The target is the flagellar assembly factor FliW from Blastopirellula.

Target sequence: MDIYTARFGKLEIVDEDVILFADGLIGFESLVNWILLSDEQSEDLGWLQSLEQPEVALAVVSPRRYAPDYRVRLEKEEVSPIRLTADDEVFVLTIVSKHEDSLTVNLRAPVVINLTKQLGRQIVTSDDQPLQFEIQGGASYYRKSA

Starting minibinder: MLRFFYLNYKEIVNELPKDKKLTLKAVEYAERESEKSGKEERVFIWVYEDEEGNKYNLLVIKQ

The predicted pose of the binder on its target:
Amino acid sequence: MDIYTARFGKLEIVDEDVILFADGLIGFESLVNWILLSDEQSEDLGWLQSLEQPEVALAVVSPRRYAPDYRVRLEKEEVSPIRLTADDEVFVLTIVSKHEDSLTVNLRAPVVINLTKQLGRQIVTSDDQPLQFEIQGGASYYRKSA
Amino acid sequence: MLRFFYLNYKEIVNELPKDKKLTLKAVEYAERESEKSGKEERVFIWVYEDEEGNKYNLLVIKQ
């Protein structure tokens, strides 16, 4: 089916592209249907595009790009809504936000996506992580490790 | 569709005891550099407990 987005224009998607966030995302709790897009100019940058609101798209990056020792513990109660099993394909991402003149990511609220079951959840963790971890401005690129 | 996902991955799985009733307690996620290959890998640690409170970890590594 074709969808129309403010940032990306027309996109052709299939049902298998849609990820259900039953509780939405922080600040977007009523928006439950999202797609995960790669940035054409950066392998490290992704976008969560809302299907309900064409103007809503959130930039996401892997936490490993900016916090190579990043670790989180996801309690059973937090992952049970996305039916996560050891055999599932899973992404752990962070949402990029603008704070004053800087870009930040919230390392205490990772976005966890069960890609196999097409379910996602933003999980607020109890780990001692920054809520606003500063990253460098401009285009953020995911870098290969050698 | 964003594809951070791997074309070449290796999965290493510890064996869980077959004769115990195990309850999932948590999943731990870490990103690390492999000591053997030097490449980035995603490590998922599935934390289980038995009825006596003993802990068992299932390690799943995806590159």

All structures and binding outcomes here are computational predictions, and none has been measured.

## Variant 1: A26S and W46F

Do A26S and W46F make the complex less stable than it is with the starting design, our first template?

Result: No, predicted stability is about the same.

On the binder's second strand, Ser26 rests against target Arg73 as alanine does. On the third, Phe46 keeps tryptophan's contacts with target Leu84, Thr85 and Ala86, suggesting that a smaller aromatic ring can cover this patch. Only improvements replace the template, so neither edit is kept.

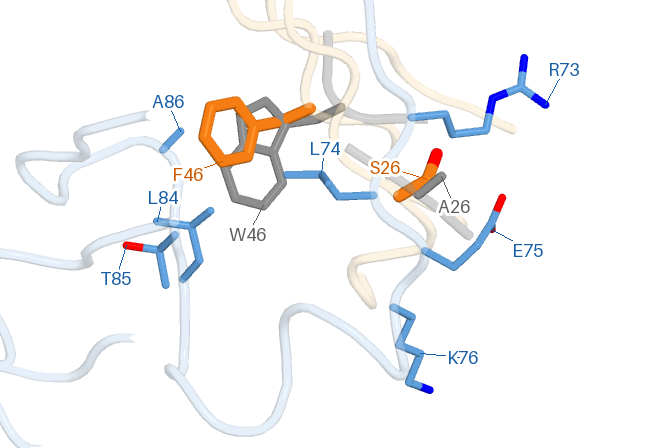
W46F and A26S near target Arg73 and Leu84 to Ala86, with old side chains in gray, new ones in orange and target residues in blue. These views use one predicted model apiece and draw its polar contacts as dashes; a bond that most other predictions lack is treated as absent in the text.

## Variant 2: L24E

True or false: with L24E, the binder no longer binds as well as the template.

Result: True, it is predicted to bind less well.

Binder Leu24, on the second strand, only grazes target Lys76, yet with glutamate there the binder has no reliable placement. That faint contact does not explain the loss. Swapping a hydrophobic side chain for a charge may disturb the binder's own fold. Leucine stays.

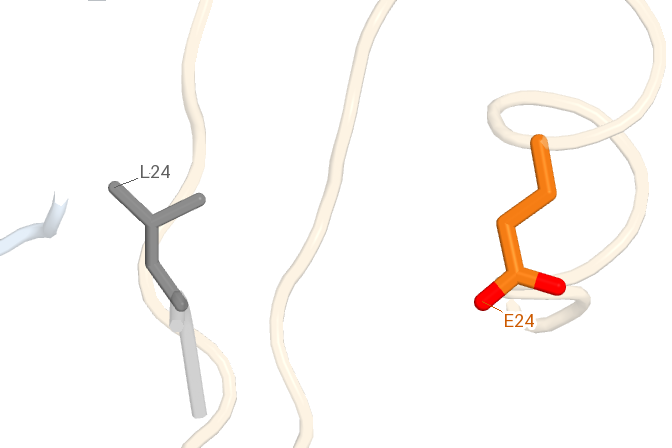
L24E laid onto the template's pose, with no target residue close enough to draw.

## Variant 3: F4N and E28K

Does the variant with F4N and E28K outperform the template at binding?

Result: No, they are predicted to perform alike.

In the binder's opening loop, Phe4 brushes target residues Glu43 to Gly46, while Asn4 makes no lasting contact. On the second strand, Lys28 still lies against target Arg73, but puts a like charge where glutamate forms a salt bridge. The pose shifts, and the bridge appears dispensable. The template is unchanged.

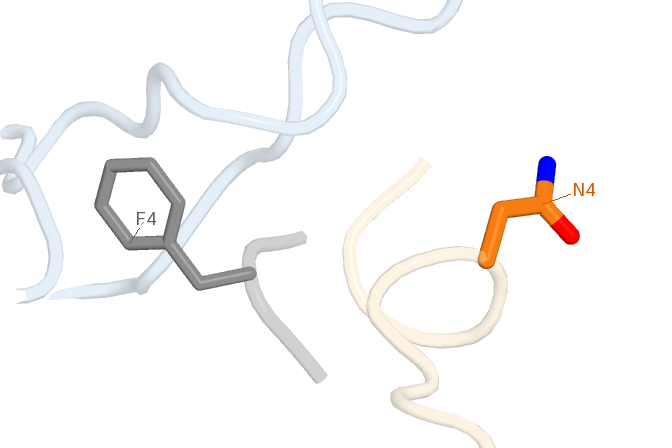
F4N with the old binder laid onto the new pose and no target residue within drawing range.

## Variant 4: A30F

Would ordering A30F give me a better binder than I have now?

Result: Yes, a far better binder is predicted.

Binder position 30, on the second strand, touches target Arg71 before and after. A phenyl ring offers arginine much more surface than a methyl group does, and can attract its positive charge, which may explain the gain. Elsewhere, binder Arg3 gains a backbone hydrogen bond to target Ser38, binder Glu40 a salt bridge with target Arg64, and binder Lys62 a hydrogen bond to the backbone of target Asp88. A30F joins the template.

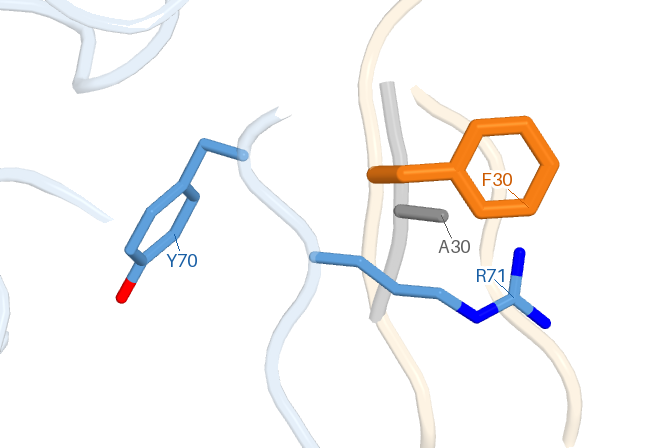
A30F beside target Tyr70 and Arg71.

## Variant 5: V60F and K62R

Do V60F and K62R make the association less stable?

Result: Yes, the modelled association is less stable.

Both edits sit on the binder's fourth strand. Phe60 presses against target Ala86, which valine hardly reaches. Arg62 preserves lysine's hydrogen bond to the target's Asp88 backbone and its salt bridge with target Glu89. However, the binder moves, and its Lys10 loses a hydrogen bond to the target's Ala86 backbone. Crowding by the ring is one possible cause. Both edits are dropped.

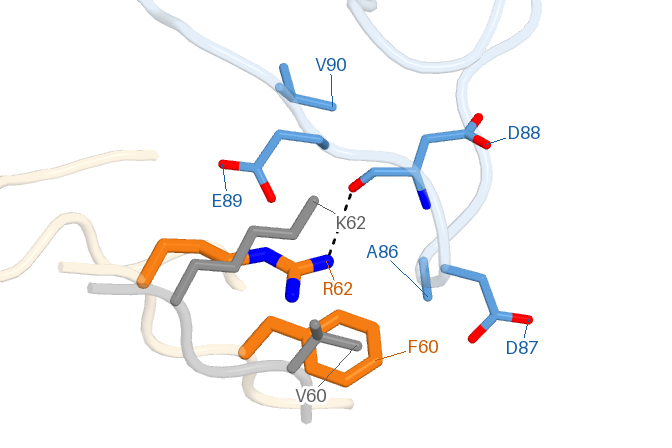
K62R and V60F along target residues Ala86 to Val90.

## Variant 6: E33Y and W46L

True or false: with E33Y and W46L, binding falls below that of the template.

Result: True, computed binding is weaker.

Binder position 33, on the second strand, only skims target Arg64 either way. Binder Leu46 keeps target Ala86 but loses tryptophan's reach to Leu84 and Thr85. The pose changes, and binder Arg3, Phe4 and Lys10 lose contacts while Arg42 and Val60 gain them. Reduced coverage at position 46 is the likelier cause, though it is not isolated. Neither edit is kept.

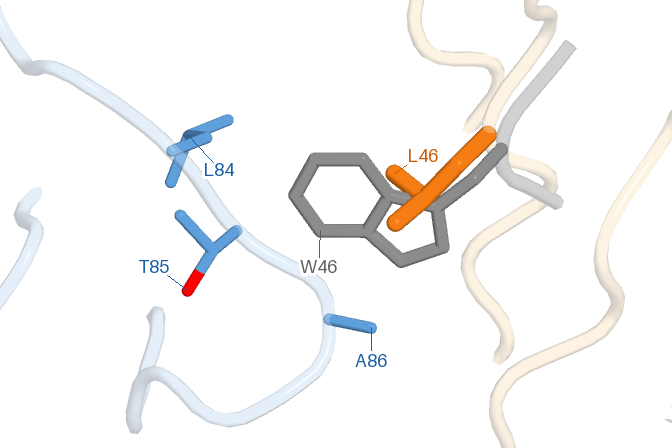
W46L beside target Leu84, Thr85 and Ala86.

## Variant 7: L2R and A26S

Does the variant with L2R and A26S outperform the template?

Result: No, their predicted binding is alike.

In the binder's opening loop, Leu2 lightly touches target Leu37, Ser38 and Glu40, whereas Arg2 settles against that glutamate in a salt bridge. Binder position 26 trades target Arg73 for Glu75. Exposed charge pairs compete with water, which may be why the new one brings no evident benefit. The template stands.

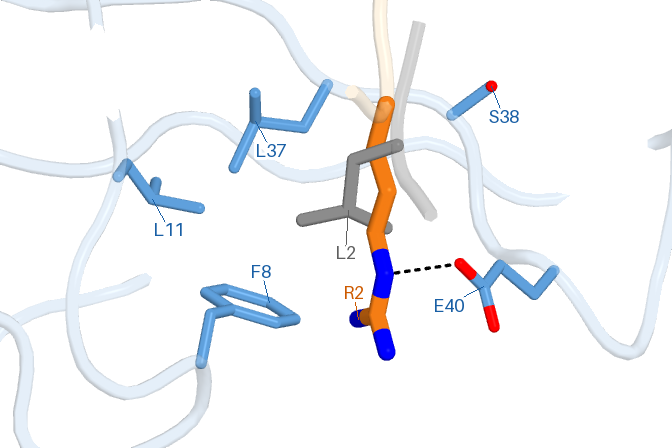
L2R near target Leu37, Ser38 and Glu40.

## Variant 8: K25L

Would ordering K25L give me a better binder?

Result: No, an equivalent binder is expected.

Binder position 25, on the second strand, pairs with target Lys76 backbone to backbone. Leucine makes that hydrogen bond just as lysine does, probably explaining the tolerance. The pose shifts, with binder Arg42 gaining a salt bridge to target Glu89 while binder Arg3, Phe4 and Lys10 lose contacts. Lysine stays.

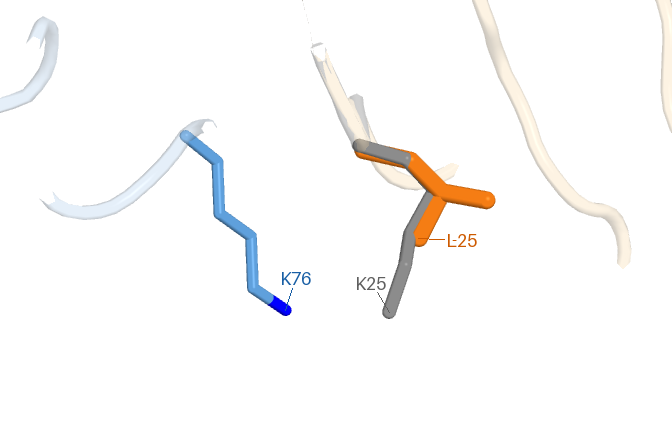
K25L next to target Lys76.

## Variant 9: F5A and E31G

Do F5A and E31G destabilize the complex?

Result: Yes, it is predicted to be less stable.

In the binder's loop, Phe5 lies against target Phe91, while Ala5 meets target Arg71 in an altered pose. On the second strand, Gly31 gives up glutamate's hydrogen bond to target Ser62 and only grazes target Arg64 and Tyr70. Both edits remove contact surface, and glycine may also loosen the strand, so either could be responsible. Neither is kept.

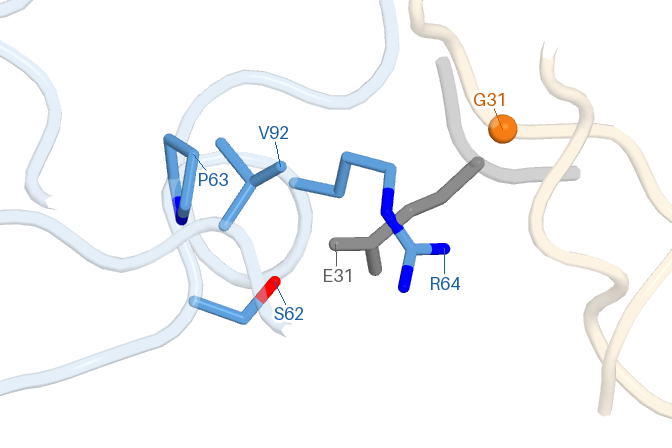
E31G near target Ser62, Pro63, Arg64 and Val92.

## Variant 10: T23S and R42Q

True or false: with T23S and R42Q, the binder no longer matches the template.

Result: True, it binds less well in the prediction.

On the binder's second strand, Ser23 loses threonine's faint touch on target Lys76. On the third, Arg42 hydrogen-bonds to the backbone of target Val90 and leans on target Phe91, whereas Gln42 merely brushes target Ser62 and Arg64. Binder Glu40 also loses its salt bridge with Arg64. The change at position 42 looks like the costlier one. Both edits are discarded.

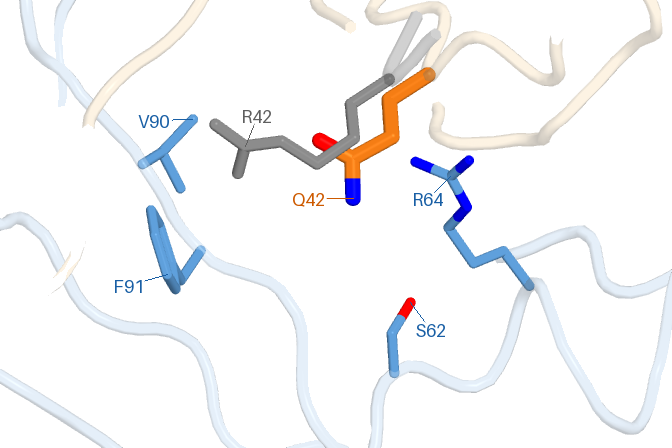
R42Q among target Ser62, Arg64, Val90 and Phe91.

## Variant 11: L2R

Does L2R alone outperform the template at binding?

Result: No, the two are computed to perform alike.

This time binder Arg2 replaces leucine's glancing contacts with a hydrogen bond to the backbone of target Asp39, while binder Lys10 loses its bond to target Ala86. Arginine finds a different partner than in variant 7, suggesting that this end of the loop is adaptable. Leucine stays.

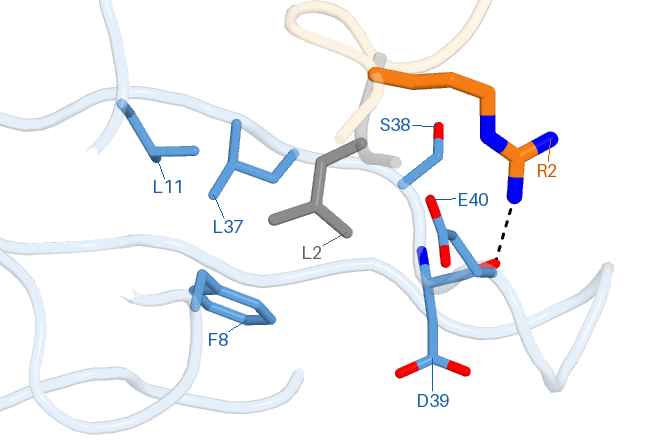
L2R near target residues Leu37 to Glu40.

## Variant 12: E31S and K62R

Would ordering E31S with K62R give me a better binder than I have now?

Result: Yes, a better binder is predicted.

Binder Ser31 still touches target Arg64 but lacks glutamate's hydrogen bond to target Ser62. Binder Arg62 keeps lysine's interactions, adds a hydrogen bond to the backbone of target Asp87 and lies against target Glu89. Its broad, hydrogen-donating tip plausibly suits this acidic loop, although K62R with V60F fares worse, so context seems to matter.

Binder Phe4, Phe5 and Tyr6 also gain contacts with target Phe91, Ser38 and Glu89, respectively, while binder Lys10 loses a hydrogen bond and binder Glu40 a salt bridge. Both edits enter the template, and neither can take sole credit.

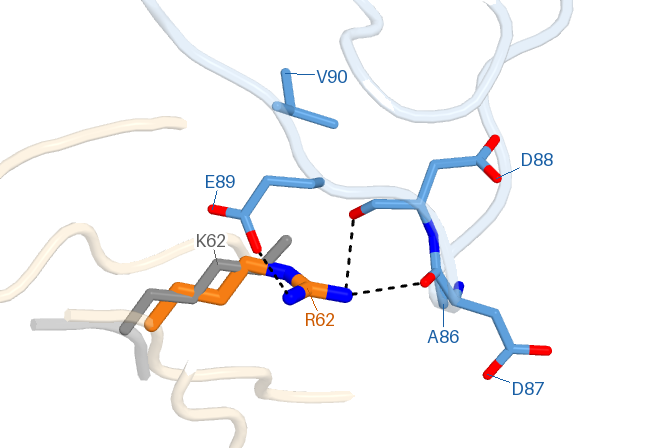
K62R beside target Asp87, Asp88 and Glu89.

## Variant 13: L7S and S31E

Do L7S and S31E make the association less stable?

Result: No, the modelled association becomes more stable.

In the binder's loop, Leu7 has no consistent target contact, and Ser7 just reaches target Glu89. The restored binder Glu31 keeps serine's contact with target Arg64, adding a backbone hydrogen bond to it and a hydrogen bond to target Ser62. Binder Glu40 trades its own bond to Ser62 for a salt bridge with Arg64. This polar network may explain the gain, but L7S could also contribute. Both edits are carried forward.

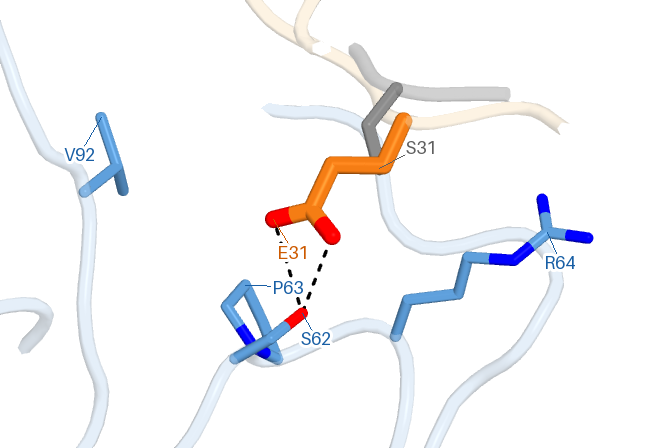
S31E near target Ser62, Pro63, Arg64 and Val92.

## Variant 14: I45E and L58E

True or false: with I45E and L58E, the binder no longer binds as well as the template.

Result: True, weaker binding is expected.

Binder Ile45, on the third strand, has no regular target partner, and Glu45 scarcely reaches target Arg71. Position 58, on the fourth strand, skims target Ala86 either way. These contacts explain little, though the new charges may unsettle the binder's sheet. The template is unchanged.

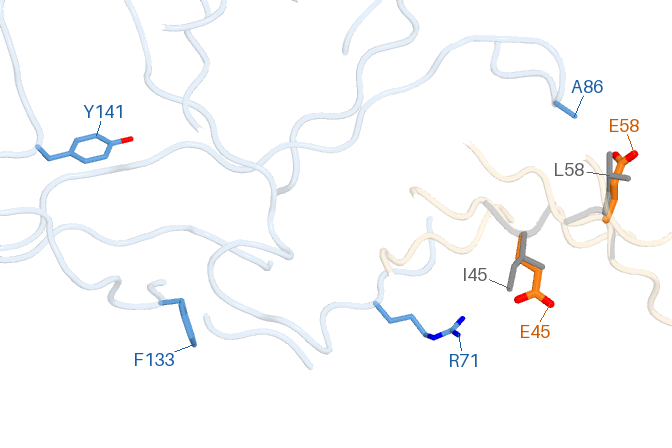
I45E and L58E with target Arg71, Ala86, Phe133 and Tyr141.

## Variant 15: L24E and K55Q

Does the variant with L24E and K55Q outperform the template?

Result: No, it is predicted to underperform by a wide margin.

Binder Lys55, on the fourth strand, sits near the like charge of target Arg73, and glutamine would remove that repulsion. Binder Leu24 only grazes target Lys76. With both replaced, there is no trustworthy pose to read contacts from. L24E is harmful alone, making it the main suspect, but K55Q may add to the loss. Neither is kept.

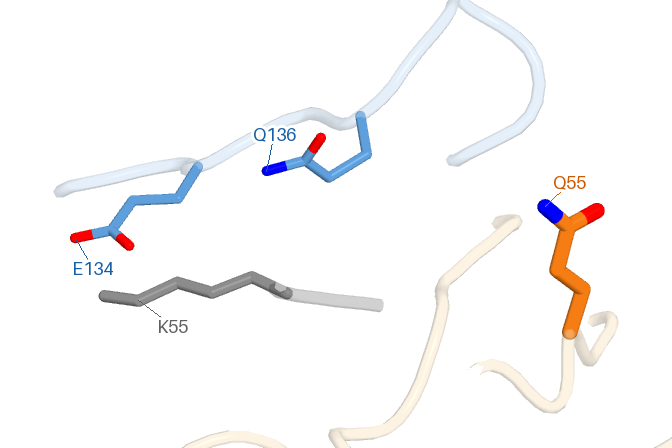
K55Q laid onto the template's pose, near target Glu134 and Gln136.

## Variant 16: E31Y and N57T

Would ordering E31Y with N57T give me a better binder?

Result: No, the prediction is a worse binder.

Like glutamate, binder Tyr31 hydrogen-bonds to target Ser62 and engages target Arg64, and it also reaches Pro63. Position 57, on the binder's fourth strand, has no lasting target contact either way. Binder Glu40 no longer rests against Arg64, so the ring may disturb its neighbors, but the contacts give no clear explanation. Both edits are dropped.

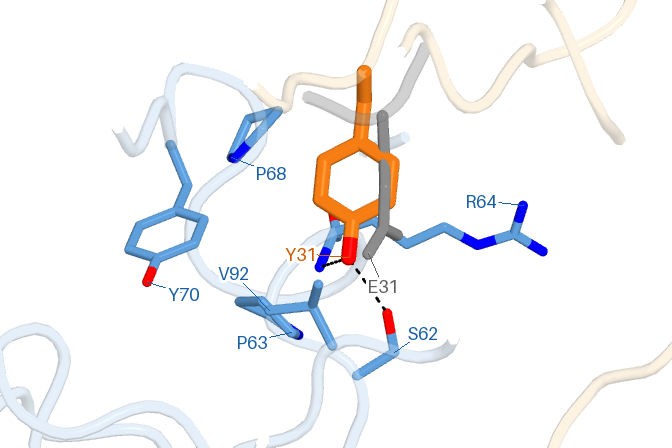
E31Y among target Ser62, Pro63, Arg64 and Tyr70.

## Variant 17: E28I

Does E28I make the complex less stable?

Result: No, computed stability is about the same.

Binder Glu28 touches target Arg73 and Leu131 and forms a salt bridge with the arginine. Ile28 instead lies against target Arg71 and Arg73. As in variant 3, the bridge seems optional, perhaps because contact along the arginine side chain is enough. Glutamate stays.

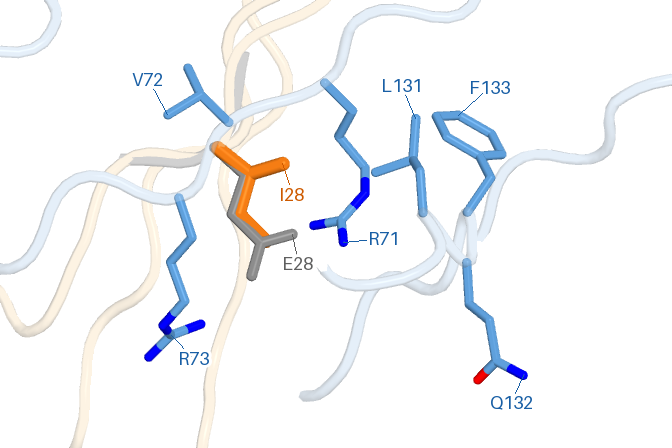
E28I near target Arg71, Arg73 and Leu131.

## Variant 18: L58W

True or false: with L58W, binding falls short of the template's.

Result: True, predicted binding is weaker.

On the binder's fourth strand, Trp58 makes firm contact with target Ala86, which leucine only brushes. The added contact does not explain the loss. Since the variant carrying glutamate here also fares worse, leucine may simply fit the binder's sheet better, and it is retained.

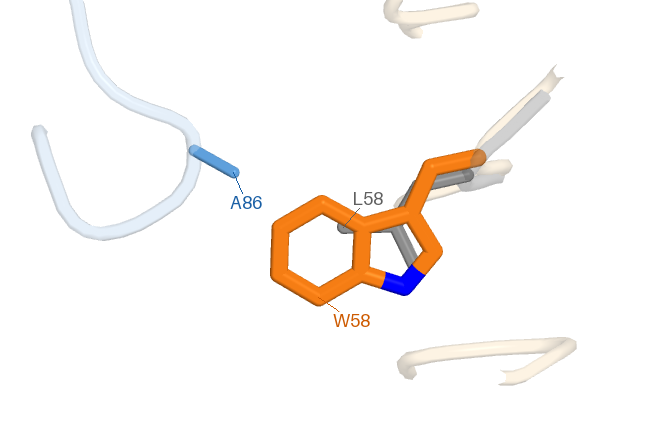
L58W beside target Ala86.

## Variant 19: Y6F and K10Q

Does the variant with Y6F and K10Q outperform the template?

Result: No, it is predicted to underperform.

In the binder's loop, Phe6 keeps tyrosine's contacts with target Phe91 and Leu115 but loses target Glu89. On the first strand, Gln10 gives up lysine's salt bridge with target Asp87. Binder Arg3 and Phe4 gain contacts with target Ser38, apparently too little to compensate. Both edits remove contacts with the same acidic loop, so either may matter. Neither is kept.

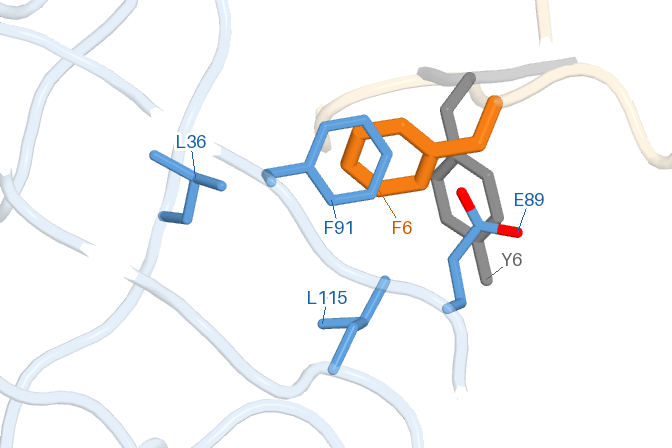
Y6F among target Leu36, Glu89, Phe91 and Leu115.

## The final design and what FliW asks of a binder

The best design is variant 13, which differs from the start by L7S, A30F and K62R and is predicted to bind far better.

Final sequence: MLRFFYSNYKEIVNELPKDKKLTLKAVEYFERESEKSGKEERVFIWVYEDEEGNKYNLLVIRQ

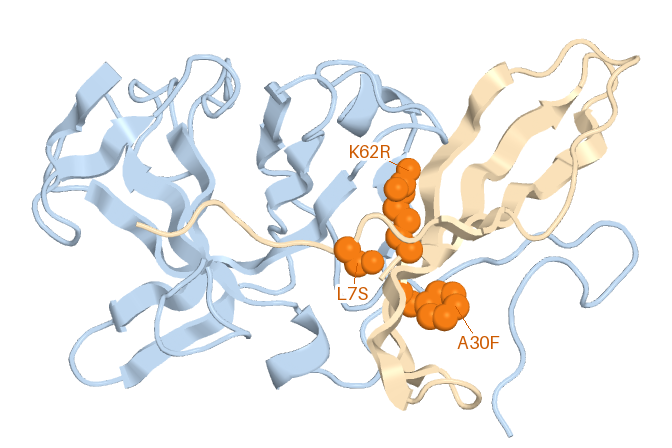
The final complex, with the target in pale blue, the binder in pale orange and the side chains of L7S, A30F and K62R as orange spheres.

The predictions favor a binder that pairs strand to strand with FliW, joining the backbones of binder Lys25, Val27 and Tyr29 to target Lys76, Leu74 and Val72. Side chains at binder positions 25, 26 and 28 tolerate the changes tried. Position 30 shows the clearest preference, for an aromatic ring against target Arg71.

Around that strand, the evidence comes mostly from paired edits and is less certain. It favors glutamate at binder position 31 beside target Ser62 and Arg64, and an aromatic residue at 46 over target Leu84 to Ala86. The target's acidic stretch from Asp87 to Glu89 appears best served by the positive charges of binder Lys10, Arg42 and Arg62, with the binder's aromatic opening loop covering target Phe91 nearby.

The predictions argue most directly against glutamate at binder position 24 and tryptophan at 58. Variants with glycine or tyrosine at 31, acids at 45 and 58, or phenylalanine at 60 also fare worse. Hydrophobic strand residues such as binder Leu24 and Leu58 appear worth keeping even though they hardly touch the target.